User: My starting design is a 93-residue minibinder against a mannose-6-phosphate isomerase-like protein (cupin superfamily) from Alphaproteobacteria.

Target: MRLLLALAGGSLAHFELPAGAVSHAVTHRTVEELWYVVAGAARLWRRAGSEERIEPLAPGTAVTIPLGTAFQFRAEGDEPFAFVAVTMPPWPGADEAVAVEGPWTATVSAGR

Binder: GRSSVTMSVTQQGKFITVRVNISLDGGNPEEAIRRVAEEFAEFFEEFREIAEEEPEDEEERERQRQRRERAFLRLVAVIALLAALIEAAEEAS

Predicted structure:
């Protein structure tokens, strides 16, 4: 994750997965997010309580990650998957993401 | 200008997904960038105000939910416009 800016109410960040990579499955302690996909394709898994959904993502897709949501995403196809994220409140640092169990085996190294 | 933004919104429980189509037709990119910064500031202020509300009945909760959704959709449009402007600038190089 690349943090681009922060304001009193939130942060803007850019995230990229290599082609075919799978993120860690995590939940956030304090932030919720809005994503806007800018490149590549992915599947996104989201779970909150009894609500669970896997959705395809493509450029021009936006999604919410409400506070307390468990999520994981995997890049599909031959391109890196990239999105811009807004976090609310501002991104607090490396301890924000907490590992959870997700539907896929992560292929990235430690971190988000 | 003659730029257009269209959105298709899907909601499942508290998960919202938006599919955005943008068509740029000229315009001033410096003005668009300035507008993006203003919209972020306005969004964060409005979002904080909504989060501090304490609705007392289901009608108030539904109005709060709709206000929050409209704020999110405006922010999506702003982010999508910024992404399209960056892509157009890269292609012109």

How does it sit?

Advisor: The binder's second strand pairs with the target's backbone at Gly60, Ala62 and Thr64. Its two helices cover a largely hydrophobic target sheet that includes Leu34, Tyr36, Val86 and Met88. All structures and outcomes here are computed and would need confirming by experiment.

User: What does Ile16→Leu do in the binder's second strand?

Advisor: Ile16 pairs backbones with target Thr64 and rests against it. The modelled interface improves, making this candidate the reference, the design that further substitutions build on. Leucine keeps those contacts, while binder Lys14 eases off target Pro66; neither observation explains the gain.

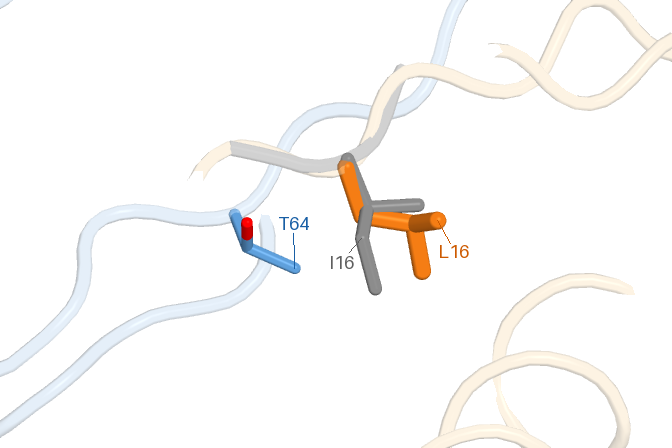
Ile16→Leu beside target Thr64, with the old side chain gray, the new one orange and the target blue. The close-ups each come from a single predicted structure, whose polar contacts are dashed; the text counts only contacts that most of the models share.

User: And Leu16→Arg/Phe47→His?

Advisor: Leu16 lies against target Thr64, and Phe47, in the first helix, against target Glu32 and Met88. This candidate ranks lower. Arg16 keeps the backbone pairing but loses the packing, while His47 hydrogen-bonds to Glu32 and still touches Met88. Reduced hydrophobic contact at either position may be responsible.

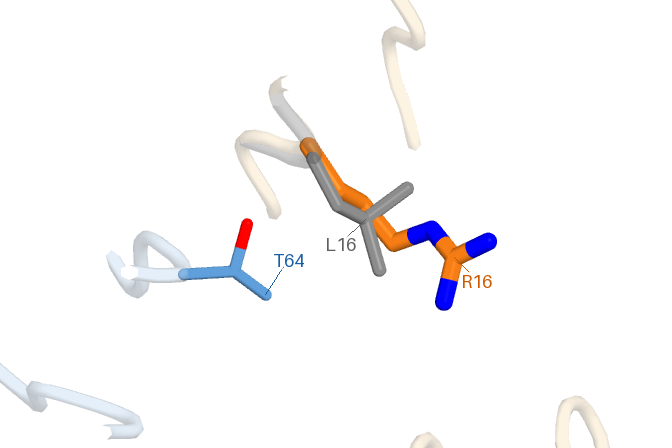
Leu16→Arg beside target Thr64.

User: How about Lys14→Trp/Leu16→Ser/Thr17→Trp/Val76→Ile?

Advisor: On the target, Lys14 grazes Pro66, Leu16 pairs with Thr64, Thr17 hydrogen-bonds to Arg46 and Glu55, and Val76 meets Leu34 and Ala62. The modelled interface deteriorates sharply, leaving no reliable placement. Disturbing the paired strand is a plausible cause, though no substitution is isolated.

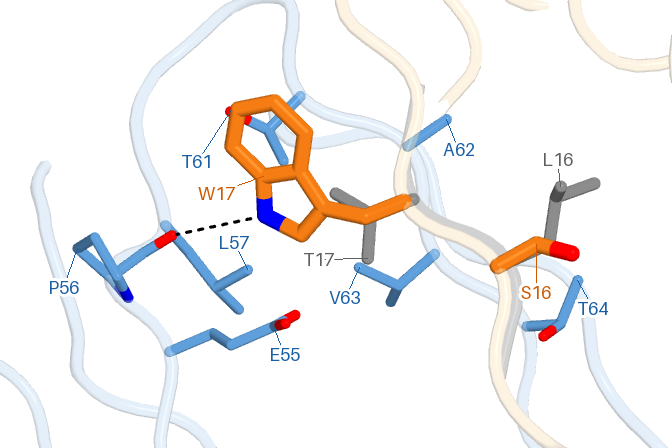
Thr17→Trp/Leu16→Ser near target Glu55, Val63 and Thr64.

User: What happens with Gln12→His in the first strand?

Advisor: Gln12 lies against target Arg53 and hydrogen-bonds to it. The ranking is essentially unchanged, so glutamine stays. Histidine still touches Arg53 but bonds to target Glu55, perhaps an even trade.

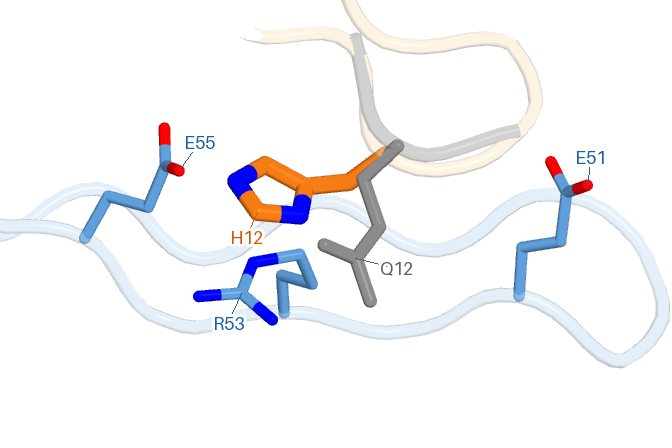
Gln12→His with target Glu51, Arg53 and Glu55.

User: And Ile79→Trp in the second helix?

Advisor: Ile79 sits against target Tyr36. Tryptophan ranks far lower, and the binder cannot be placed with confidence. Its double ring is probably too bulky for the space between helix and sheet.

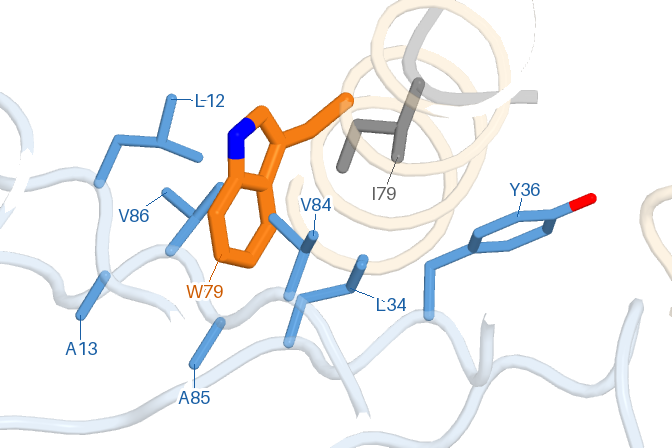
Ile79→Trp overlaid on the reference pose, near target Leu34, Tyr36 and Val86.

User: What about Phe15→Gly/Ala80→Trp?

Advisor: Phe15 nestles among target residues including Arg46, Ala48 and Pro66; Ala80 faces target Tyr36. The pair ranks far lower, with no dependable structure. Losing the ring could empty one site, while tryptophan could crowd the other.

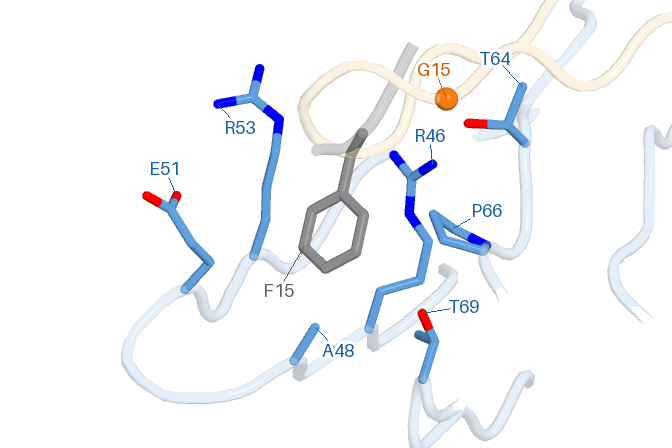
Phe15→Gly overlaid on the reference pose, among target Arg46, Ala48 and Pro66.

User: How does Gly13→Asp/Phe47→Tyr fare?

Advisor: Gly13, in a loop, brushes target Glu51, while Phe47 covers target Glu32 and Met88. The modelled interface deteriorates greatly, and the new contacts are uncertain. The loop may need glycine's flexibility, or tyrosine's hydroxyl may be awkward to bury.

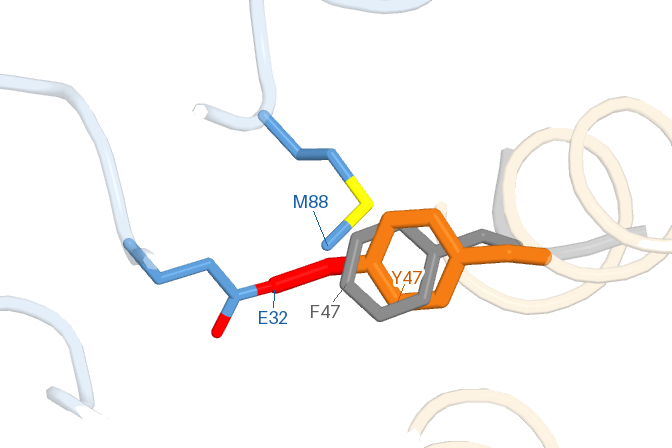
Phe47→Tyr beside target Glu32 and Met88.

User: And Gln12→Glu/Arg19→Glu/Phe40→Tyr/Phe47→Tyr?

Advisor: Gln12 bonds to target Arg53, and Arg19 to the backbone of target Pro56. Phe40 skims target Val86, and Phe47 meets target Glu32 and Met88. This candidate ranks far lower and has no trustworthy pose. Tyr47 is a suspect because the previous candidate shares it, but it never appears alone.

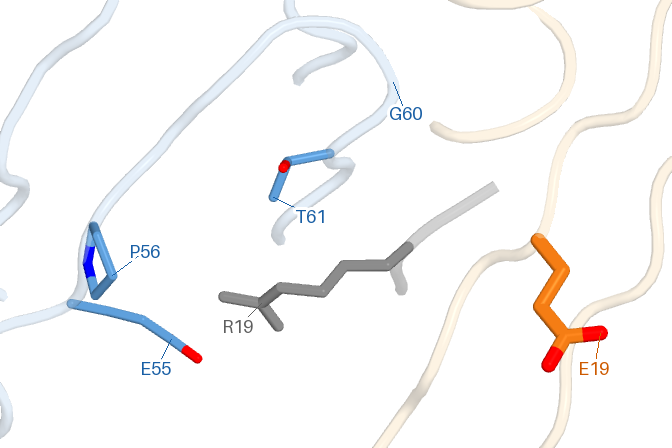
Arg19→Glu overlaid on the reference pose, near target Glu55 and Pro56.

User: What comes of Thr10→Glu/Lys14→Asp/Arg19→Lys?

Advisor: Thr10 has no lasting partner, Lys14 grazes target Ala48, Thr64 and Pro66, and Arg19 bonds to target Pro56. The candidate ranks higher and becomes the reference. Glu10 forms a salt bridge with target Arg53, Asp14 settles against Pro66, and Lys19 gives up the Pro56 bond. Binder Gln12 also gains a bond to the backbone of target Glu52, and binder Phe72 reaches target Thr64. The charge pairing may help, though the substitutions cannot be credited separately.

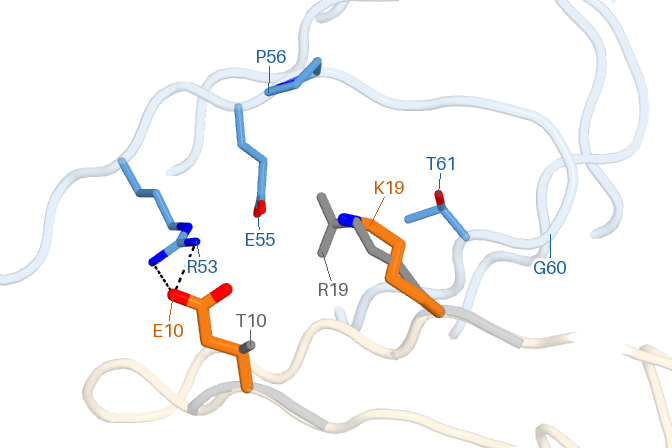
Arg19→Lys/Thr10→Glu with target Arg53, Glu55 and Pro56.

User: What about Thr17→Val/Val20→Phe/Arg68→Ala?

Advisor: Thr17 bonds to target Arg46 and Glu55, Val20 meets target Tyr36 and Gly60, and Arg68 forms a salt bridge with target Glu32. The modelled interface deteriorates severely, with no clear placement. Valine and alanine cannot make those polar side-chain contacts, and phenylalanine may crowd Tyr36; any of these could matter.

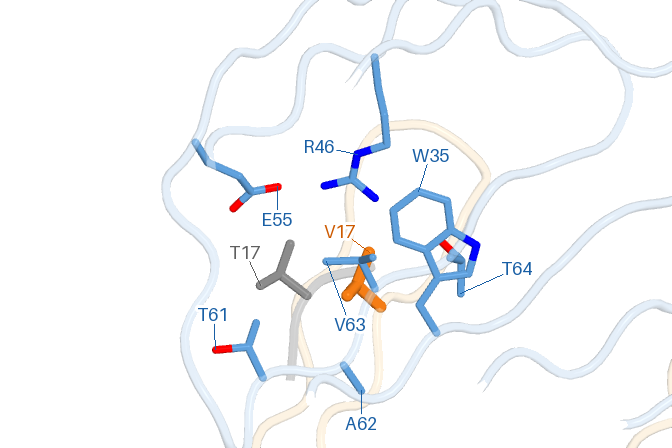
Thr17→Val overlaid on the reference pose, near target Arg46, Glu55 and Val63.

User: And Ala51→Arg/Ile79→Leu?

Advisor: Ala51, in the first helix, makes no persistent contact, while Ile79 touches target Tyr36, Val84 and Val86. Here the modelled interface improves, and both substitutions join the reference. Arg51 only brushes target Met88 and Pro89; Leu79 retains Tyr36 and Val86. Leucine's shape may fit more comfortably, but the contacts offer no clear explanation.

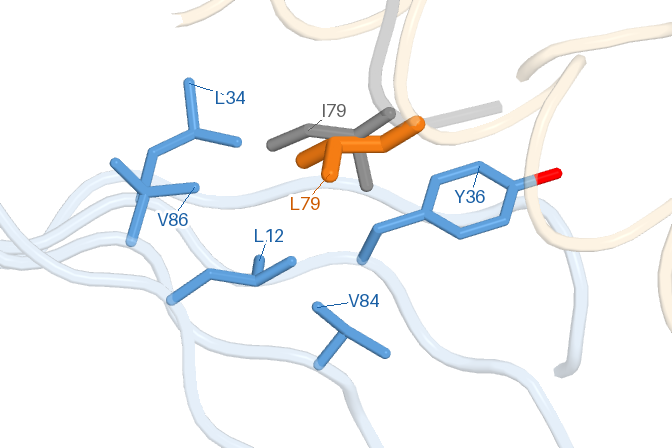
Ile79→Leu with target Tyr36, Val84 and Val86.

User: How does Gln12→His/Ile22→Val compare?

Advisor: Gln12 now bonds to target Glu51, Glu52 and Arg53, whereas Ile22 has no regular partner. The candidate ranks about level, so the reference stands. His12 keeps Arg53 and Val22 stays uninvolved. Binder Glu10 loses its salt bridge and Asp14 its packing, suggesting that neither contact is essential.

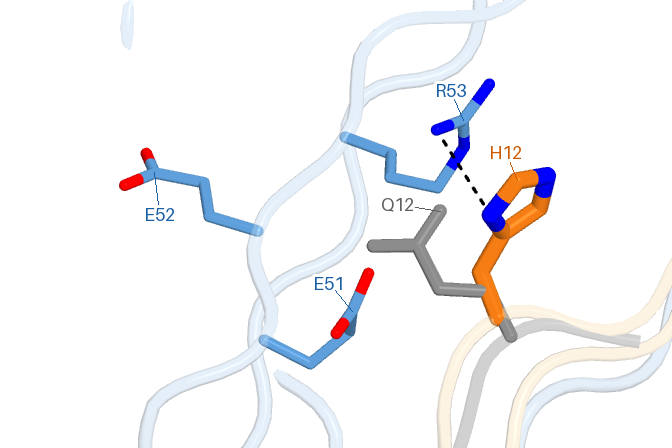
Gln12→His with target Glu51, Glu52 and Arg53.

User: What does Phe40→Tyr/Ala83→Val do in the helices?

Advisor: Phe40 rests on target Leu12, and Ala83 on target Tyr36. This pair ranks lower. Tyr40 shifts to target Leu5 and Leu7, Val83 adds target Val38, and binder Gln12 loses its bond to target Glu52. A hydroxyl among leucines, or valine's extra bulk, may outweigh the added contact.

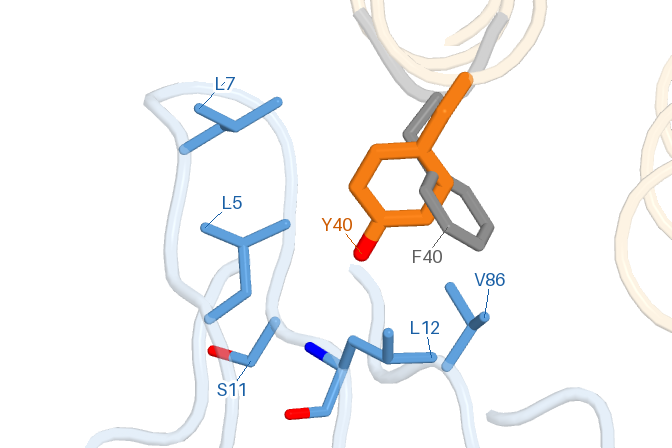
Phe40→Tyr among target Leu5, Leu7 and Leu12.

User: And Phe44→Pro/Arg51→Tyr?

Advisor: Phe44 spans target Leu7, Gly9, Gly10, Val86 and Met88, while Arg51 skims target Met88 and Pro89. The result ranks far lower, without a credible pose. Proline lacks a backbone amide hydrogen and probably disrupts the first helix, although tyrosine may contribute.

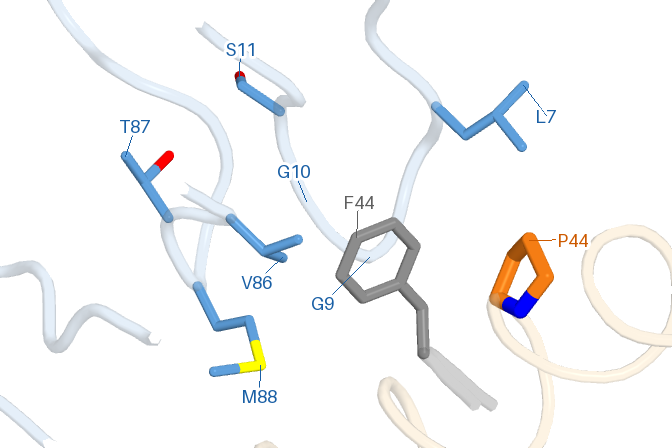
Phe44→Pro near target Gly9, Gly10 and Met88.

User: What about Ala80→Ser alone?

Advisor: Ala80's methyl group lies against target Tyr36. With serine, the modelled interface deteriorates. The Tyr36 contact persists, but binder Gln12 loses its bond to target Glu52. Burying a hydroxyl without a hydrogen-bond partner on the target may be the cost.

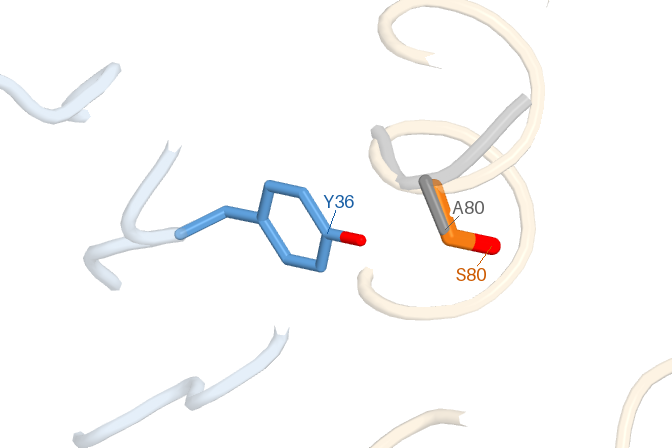
Ala80→Ser beside target Tyr36.

User: How does Phe15→Leu/Leu16→Ile/Phe44→Ile fare?

Advisor: Phe15 fills the site around target Arg46 and Pro66, Leu16 pairs with target Thr64, and Phe44 stretches between target Leu7 and Met88. The candidate ranks far lower. Leu15 loses target Arg47 and Thr69, Ile16 keeps the pairing, and Ile44 loses target Leu7 and Val86. Binder Gln12 and Phe40 gain some packing, apparently too little to offset removing the rings and undoing the earlier gain at position 16.

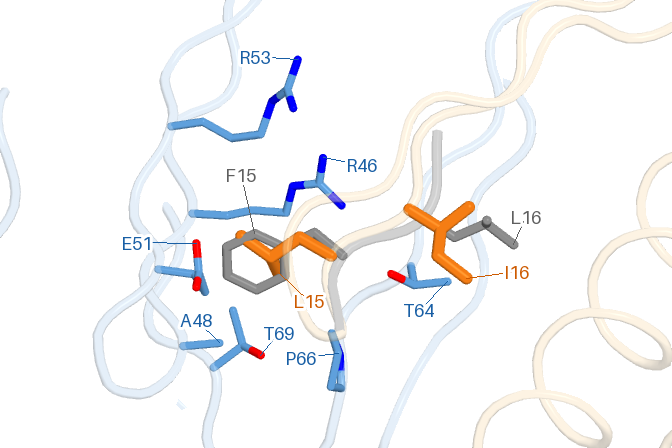
Phe15→Leu/Leu16→Ile with target Arg46, Thr64, Pro66 and Thr69.

User: And Gln11→Lys/Glu39→Gly/Phe44→Met/Ala84→Glu?

Advisor: Of these, only Phe44 consistently touches the target, at Leu7, Gly9, Gly10, Val86 and Met88. The modelled interface improves, and this becomes the reference. Met44 keeps just the glycines, binder Phe40 picks up Leu7 and Val86, and the other new residues remain outside the interface. Flexible methionine may let Phe40 settle in, but the other substitutions could also contribute.

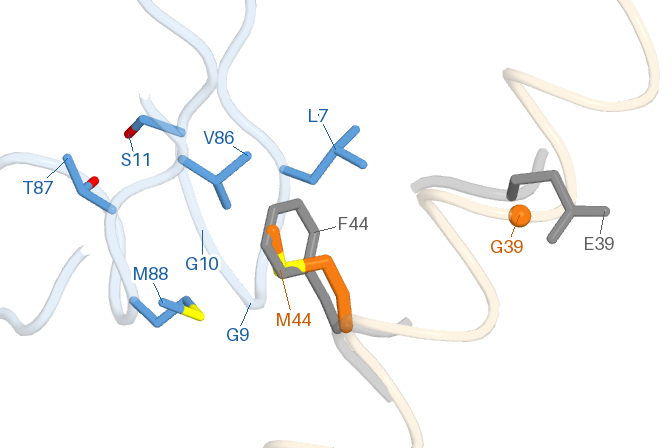
Phe44→Met/Glu39→Gly near target Leu7, Gly9, Gly10 and Val86.

User: Which design is best overall?

Advisor: That latest reference ranks far higher than the start and has a confidently predicted interface. It carries Thr10→Glu/Gln11→Lys/Lys14→Asp/Ile16→Leu/Arg19→Lys/Glu39→Gly/Phe44→Met/Ala51→Arg/Ile79→Leu/Ala84→Glu.

Its sequence is: GRSSVTMSVEKQGDFLTVKVNISLDGGNPEEAIRRVAEGFAEFMEEFREIREEEPEDEEERERQRQRRERAFLRLVAVLALLAELIEAAEEAS

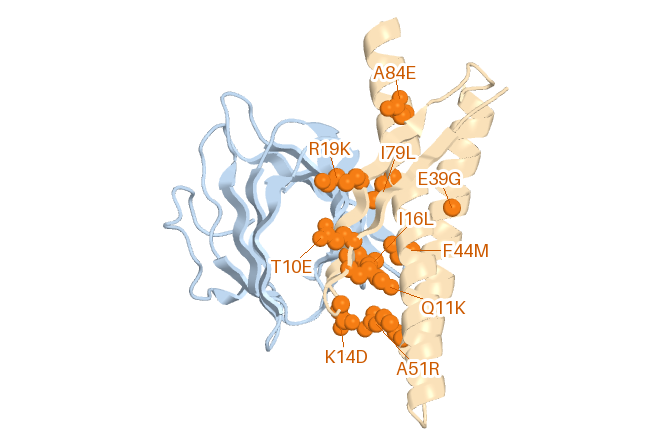
The whole final complex, with the target pale blue, the binder pale orange and side chains that differ from the start as orange spheres.

User: What does this target want from a binder?

Advisor: The predictions favor a strand whose positions 16, 18 and 20 pair with the target's edge, with leucine preferred at 16. Alongside, the best design keeps Phe15's ring near target Pro66, and polar side chains at 10, 12 and 17 facing the charged patch of target Arg46, Arg53 and Glu55. Histidine is tolerated at 12.

On the helices, they favor hydrophobic side chains sized to the sheet: phenylalanines at 40, 43, 47 and 72, methionine or phenylalanine at 44, aliphatic residues at 75, 76 and 79, and alanines at 80 and 83 against target Tyr36. Binder Arg68 adds a salt bridge to target Glu32.

The clearest things to avoid are tryptophan at 79 and serine at 80. With less certainty, because the substitutions come in groups, the predictions also disfavor proline at 44, tyrosine at 40 or 47, polar residues at 16, and replacing Phe15 or Thr17.